# Mutating a nanobody against a MerR family regulator

The target was the mercuric resistance operon regulatory protein of Propionivibrio, a MerR family transcriptional regulator.

Target sequence: MTSELSKGLTSIVDLAEASGIAIGTIRHYQNVGLIQKPARAQYGGFRRYTQEDIDRLKFIQNALDIGFTLKEIAEILQHQRKGEESALFALLNSRKSAIEKEIRTLNRNLEYLVNLSAHCTPTQASAPG

Starting nanobody, numbered sequentially along the chain: QVQLVESGGGLVQAGGSLRLSCAASGRTSRINTMAWFRQAPGKEREFVAAVSRDGKTEYADSVKGRFTISRDNAKNTVFLQMNSLKPEDTAVYYCAAAQNPEFRIKEIEYAYWGQGTQVTVSS

Every structure and every effect on binding described here was computed by a predictive model, not measured.

## 1. E109L

E109, in the nanobody's CDR3, rested against target K71. Leucine was predicted to impair binding severely, and the mutant could not be placed reliably on the target. The glutamate may have complemented the lysine's positive charge, although the modelled contact was packing and not a salt bridge.

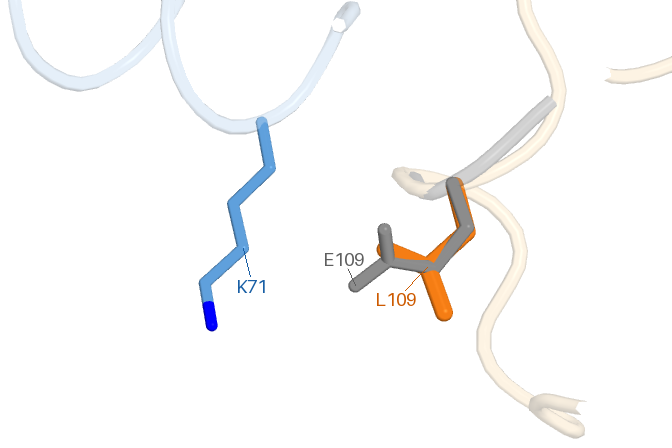
E109L beside target K71, with the old side chain in gray, the new one in orange and the target in blue. In every panel, a dashed line is a polar contact in that particular model; some don't hold up in repeat predictions, and the text doesn't count them.

## 2. A111S

A111 in CDR3 touched target L64 and made a backbone hydrogen bond to target Y29. With serine, the modelled interface deteriorated. Both contacts survived, so the cost may have come from putting a hydroxyl beside a nonpolar leucine.

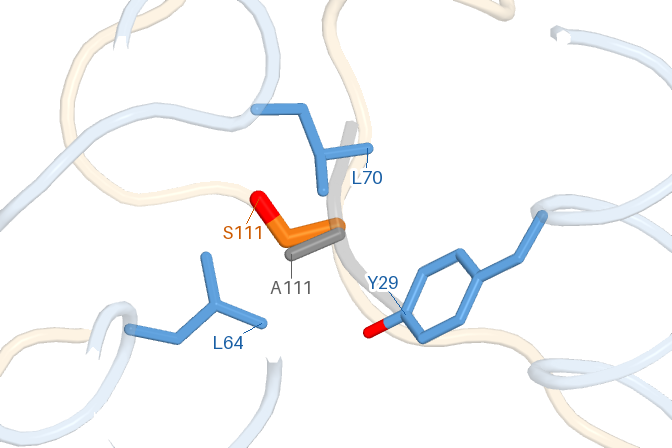
A111S with target Y29, L64 and L70.

## 3. I108T

CDR3 residue I108 lay against V32, L70 and K71 of the target. Threonine was expected to reduce affinity. It reached only V32, and its polar side chain probably suited this largely hydrophobic patch poorly.

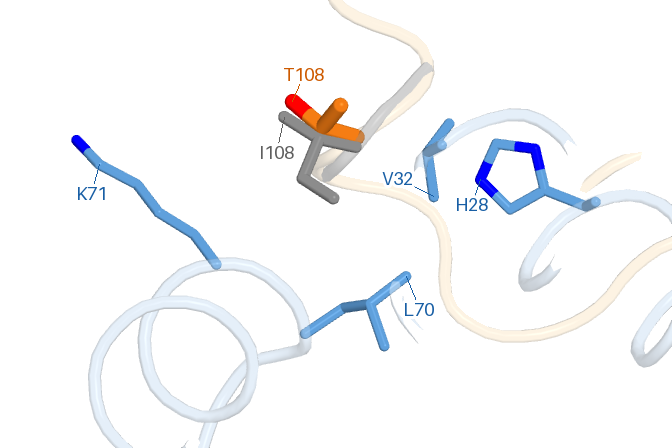
I108T with target H28, V32, L70 and K71.

## 4. N100D+Y110D

Within CDR3, N100 grazed target T69, while Y110 hydrogen-bonded through its backbone to target H28. Two aspartates were predicted to be strongly deleterious. No dependable complex emerged; the added negative charge may have disturbed the loop, but neither mutation could be blamed individually.

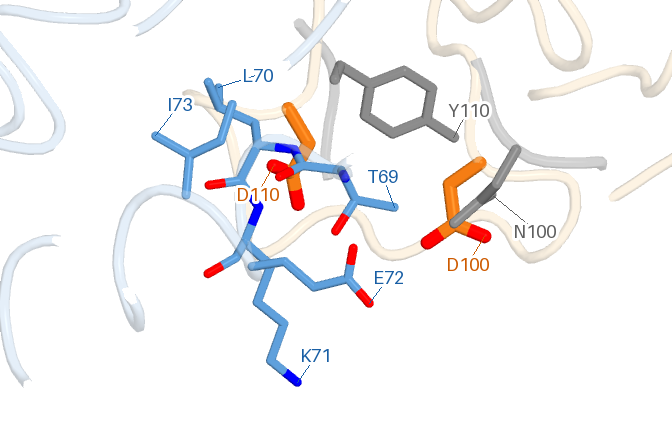
N100D+Y110D laid onto the earlier design's pose, with target T69, L70, K71, E72 and I73.

## 5. N100G+Y110I

This mutant replaced the same residues, beside target T69 and H28, with glycine and isoleucine. The pair was predicted to be neutral and was not kept. G100 had no lasting contact, while I110 retained the bond to H28, which evidently did not require a ring. Nanobody Q1 gained a contact with target I21 and nanobody R45 a hydrogen bond to H28, but I108 lost target K71.

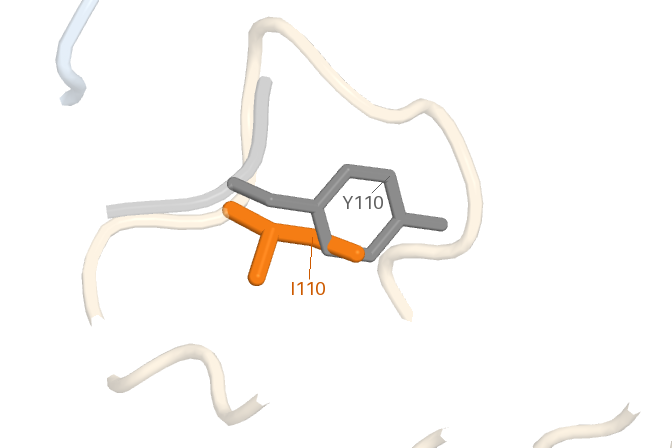
Close-up of Y110I.

## 6. I108Y+A111K

I108 sat on target V32, L70 and K71, and A111 met target Y29 and L64. With tyrosine and lysine, the modelled interface deteriorated sharply. There was no trustworthy binding mode to inspect. Crowding by the larger side chains was a plausible cause, though their effects were not separated.

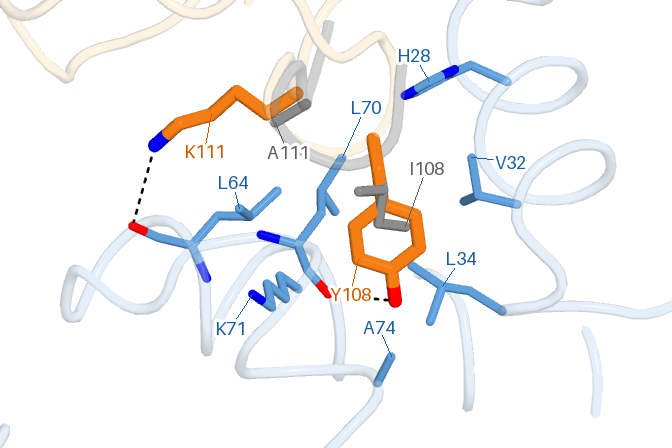
I108Y+A111K with target H28, V32, L34, L64, L70, K71 and A74.

## 7. E109R

Here the glutamate lying against target K71 became arginine. This was expected to reduce affinity greatly. The nanobody found no convincing position, possibly because the new positive charge was repelled by the lysine.

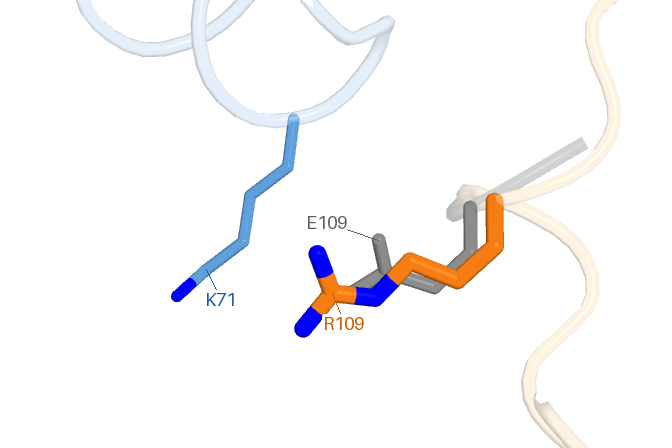
E109R beside target K71.

## 8. A98L+Y110F

A98, early in CDR3, had no consistent contact with the target, and Y110 made its backbone bond to target H28. The modelled interface improved, and this mutant became the running best.

Neither new side chain added a contact, and F110 kept the backbone bond. Elsewhere, R30 in CDR1 gained packing against target G67, Q99 bonded to the backbone of target F68, and A111 reached target L70, while I108 lost target K71. The benefit was probably indirect, through a resettling of the loops, and could not be assigned to either mutation alone.

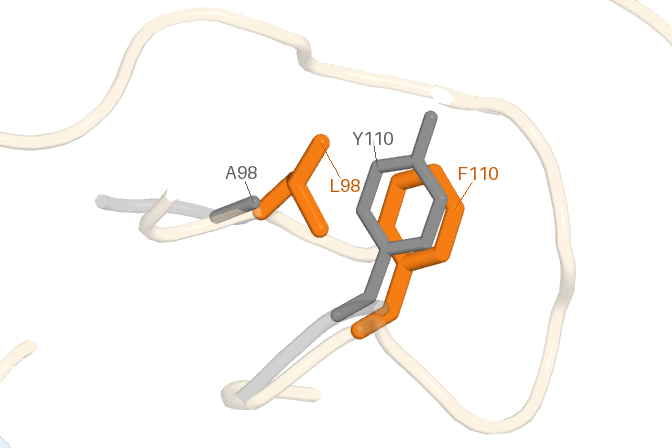
Close-up of A98L+Y110F.

## 9. I108R+E109Y

In the running best, I108 touched target V32 and E109 touched target K71. The double mutation was predicted to impair binding. Both contacts persisted, and R108 gained a backbone bond to target H28 as F110 lost its own. Nanobody R104 also no longer lay close to K71. A charge beside V32, or the missing acid beside K71, might have accounted for the decline.

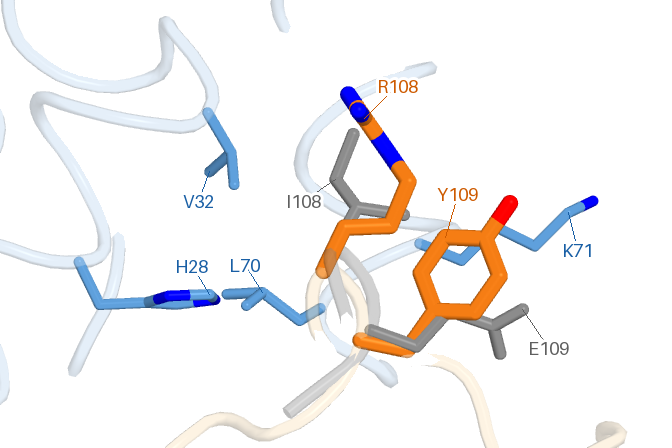
I108R+E109Y with target H28, V32, L70 and K71.

## 10. R27S+E107L

R27 in CDR1 formed a salt bridge with target D65, and E107 in CDR3 made a backbone bond to target H28. Replacing both was predicted to be highly deleterious. S27 no longer engaged the target, and L107 merely leaned on H28. R30 lost target G67, and both R104 and E109 parted from target K71. Losing the polar anchors probably loosened the wider interface, though the share of each was unknown.

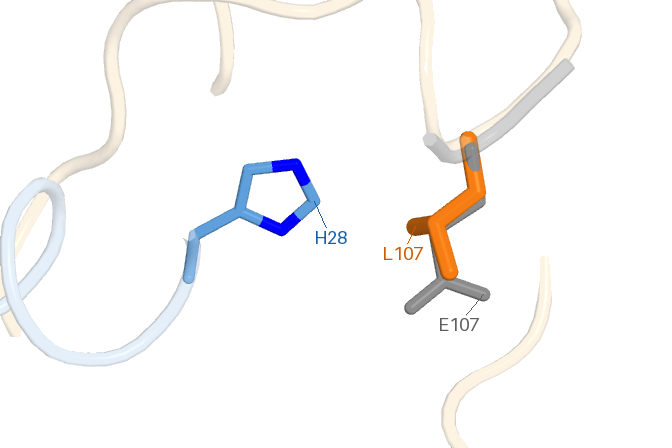
E107L beside target H28.

## 11. I108P

The isoleucine against target V32 was changed to proline. The mutation was expected to enhance affinity, and it joined A98L+Y110F in the running best. P108 gave up V32 but made a backbone bond to target H28, and R30 gained a hydrogen bond to the backbone of target I66. Proline restricts the main chain, so it may have held CDR3 in a shape worth more than the lost packing.

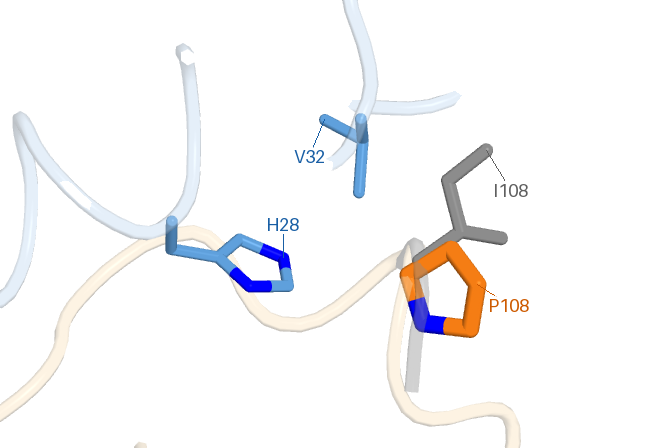
I108P with target H28 and V32.

## 12. Q99V

Q99 in CDR3 lay against target L64 and hydrogen-bonded to the backbones of target L64 and F68. Valine left the modelled interface about as good as before and was not carried forward. It kept the packing but lost both bonds, while R30 gained packing against target I66. Nonpolar contact may have offset the missing bonds.

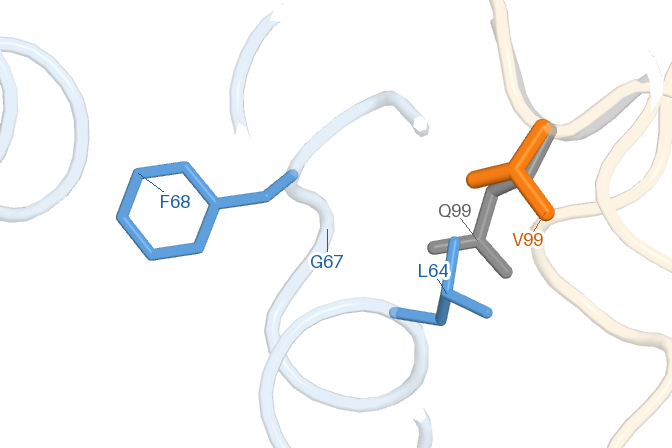
Q99V with target L64, G67 and F68.

## 13. Q99V+E109L

This mutant altered both the glutamine bonded to target L64 and F68 and the glutamate against target K71. Binding was predicted to be badly impaired, with no credible arrangement of the complex. Since Q99V alone had been neutral, E109L was the likely cause.

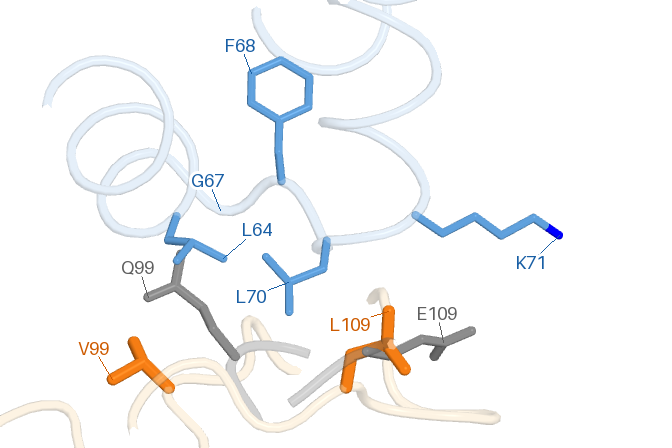
Q99V+E109L with target L64, G67, F68, L70 and K71.

## 14. E107Q+Y112F

E107 made a backbone bond to target H28, and Y112, at the end of CDR3, touched target L64. The modelled interface deteriorated markedly. F112 stayed on L64, but Q107 disengaged from the target. Also lost were the R30 contact with target G67, the R45 bond to H28 and the Q99 bond to L64. As in mutant 10, suspicion fell on replacing E107, but the missing Y112 hydroxyl could also have mattered.

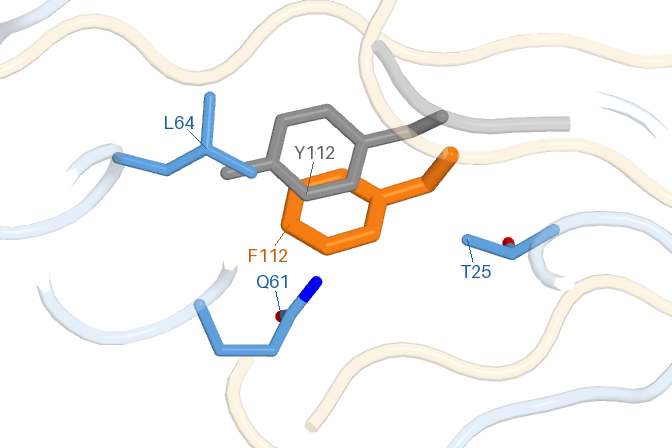
Y112F with target T25, Q61 and L64.

## 15. E109L

Leucine alone replaced the glutamate against target K71, now on the A98L+I108P+Y110F background. It was expected to reduce affinity drastically, and again no reliable complex formed. This mutation was therefore enough to explain mutant 13, and the altered loop apparently still relied on its glutamate.

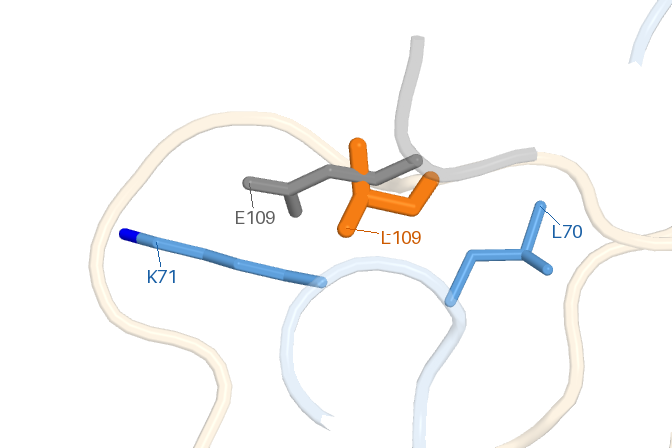
E109L with target L70 and K71.

## 16. N100G+R104S

N100 now rested on target T69, and R104 in CDR3 sat near the similarly charged target K71. Together the mutations were predicted to be neutral, and the running best stood. G100 only brushed T69, S104 made no regular contact, and R30 lost its bond to target I66. These interactions may have been minor, or their effects may have cancelled.

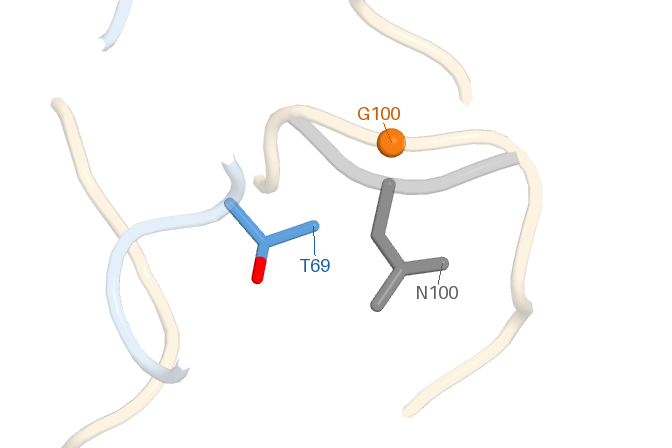
N100G beside target T69.

## 17. Q99V+N100G

Q99 bonded to target L64 and F68, and its neighbour N100 touched target T69. Affinity was expected to stay about the same, so neither mutation was kept. V99 remained against L64, G100 scarcely reached T69, and R30 gained packing against target I66. Neither original side chain seemed essential.

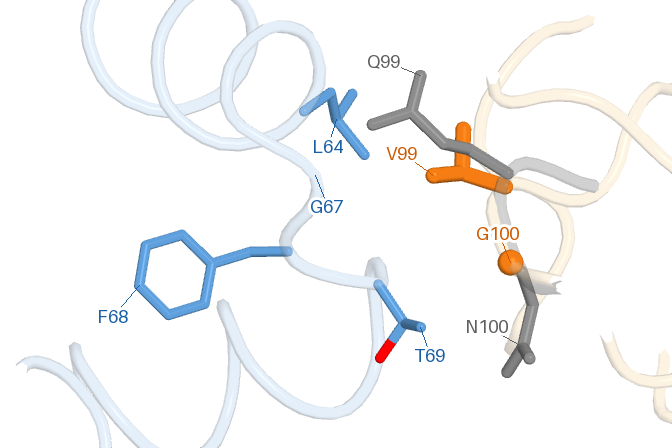
Q99V+N100G with target L64, G67, F68 and T69.

## 18. R104S

The arginine near target K71 was changed to serine on its own. The mutation was predicted to be neutral and was not adopted. S104 had no persistent target contact, which suggested that any repulsion between the two positive charges had cost little.

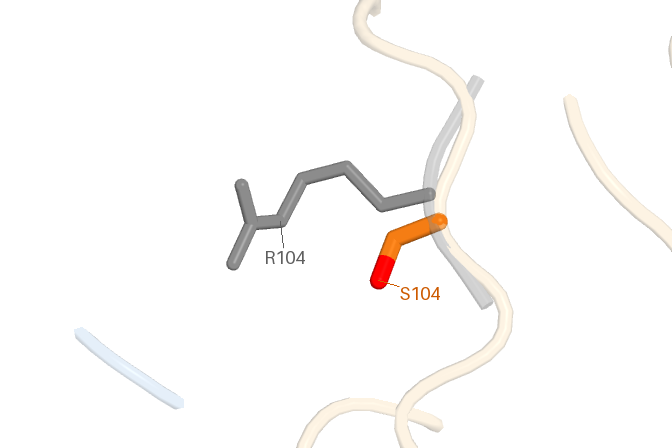
Close-up of R104S.

## The overall best design

The best design was A98L+I108P+Y110F, from mutant 11. Its interface was modelled with confidence, and it was predicted to bind far better than the starting nanobody.

Final sequence: QVQLVESGGGLVQAGGSLRLSCAASGRTSRINTMAWFRQAPGKEREFVAAVSRDGKTEYADSVKGRFTISRDNAKNTVFLQMNSLKPEDTAVYYCAALQNPEFRIKEPEFAYWGQGTQVTVSS

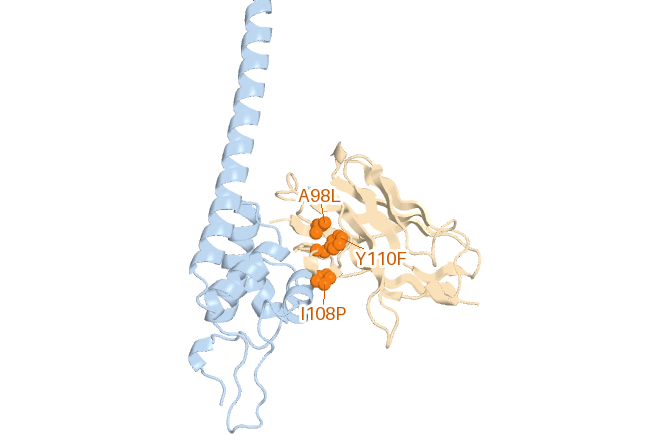
The whole final complex, with the target in pale blue, the nanobody in pale orange and the side chains that differ from the start as orange spheres.

## What the predictions favored

The favored interface centred on target H28, which was hydrogen-bonded by the backbones of nanobody E107, P108 and F110 and by framework R45. Framework W113 lay against target G24, T25 and H28. Nanobody Q99, A111 and Y112 covered target L64. In CDR1, R27 paired with target D65, while R30 engaged target D65 to G67 and formed a salt bridge with target E102.

The predicted gains seemed to come from CDR3 shape more than from new side-chain contacts: proline at 108, and leucine at 98 together with phenylalanine at 110. The predictions also favored glutamate at 109, facing target K71, and a small nonpolar residue at 111. They supported keeping R27, E107 and Y112, although these were changed only in pairs. Positions 99, 100 and 104 tolerated valine, glycine and serine, respectively, without benefit.

The clearest things to avoid were leucine or arginine at 109, followed by threonine at 108 and serine at 111. Paired aspartates at 100 and 110 were also disfavored, as were the combinations that put bulky or charged residues at 108 and 111.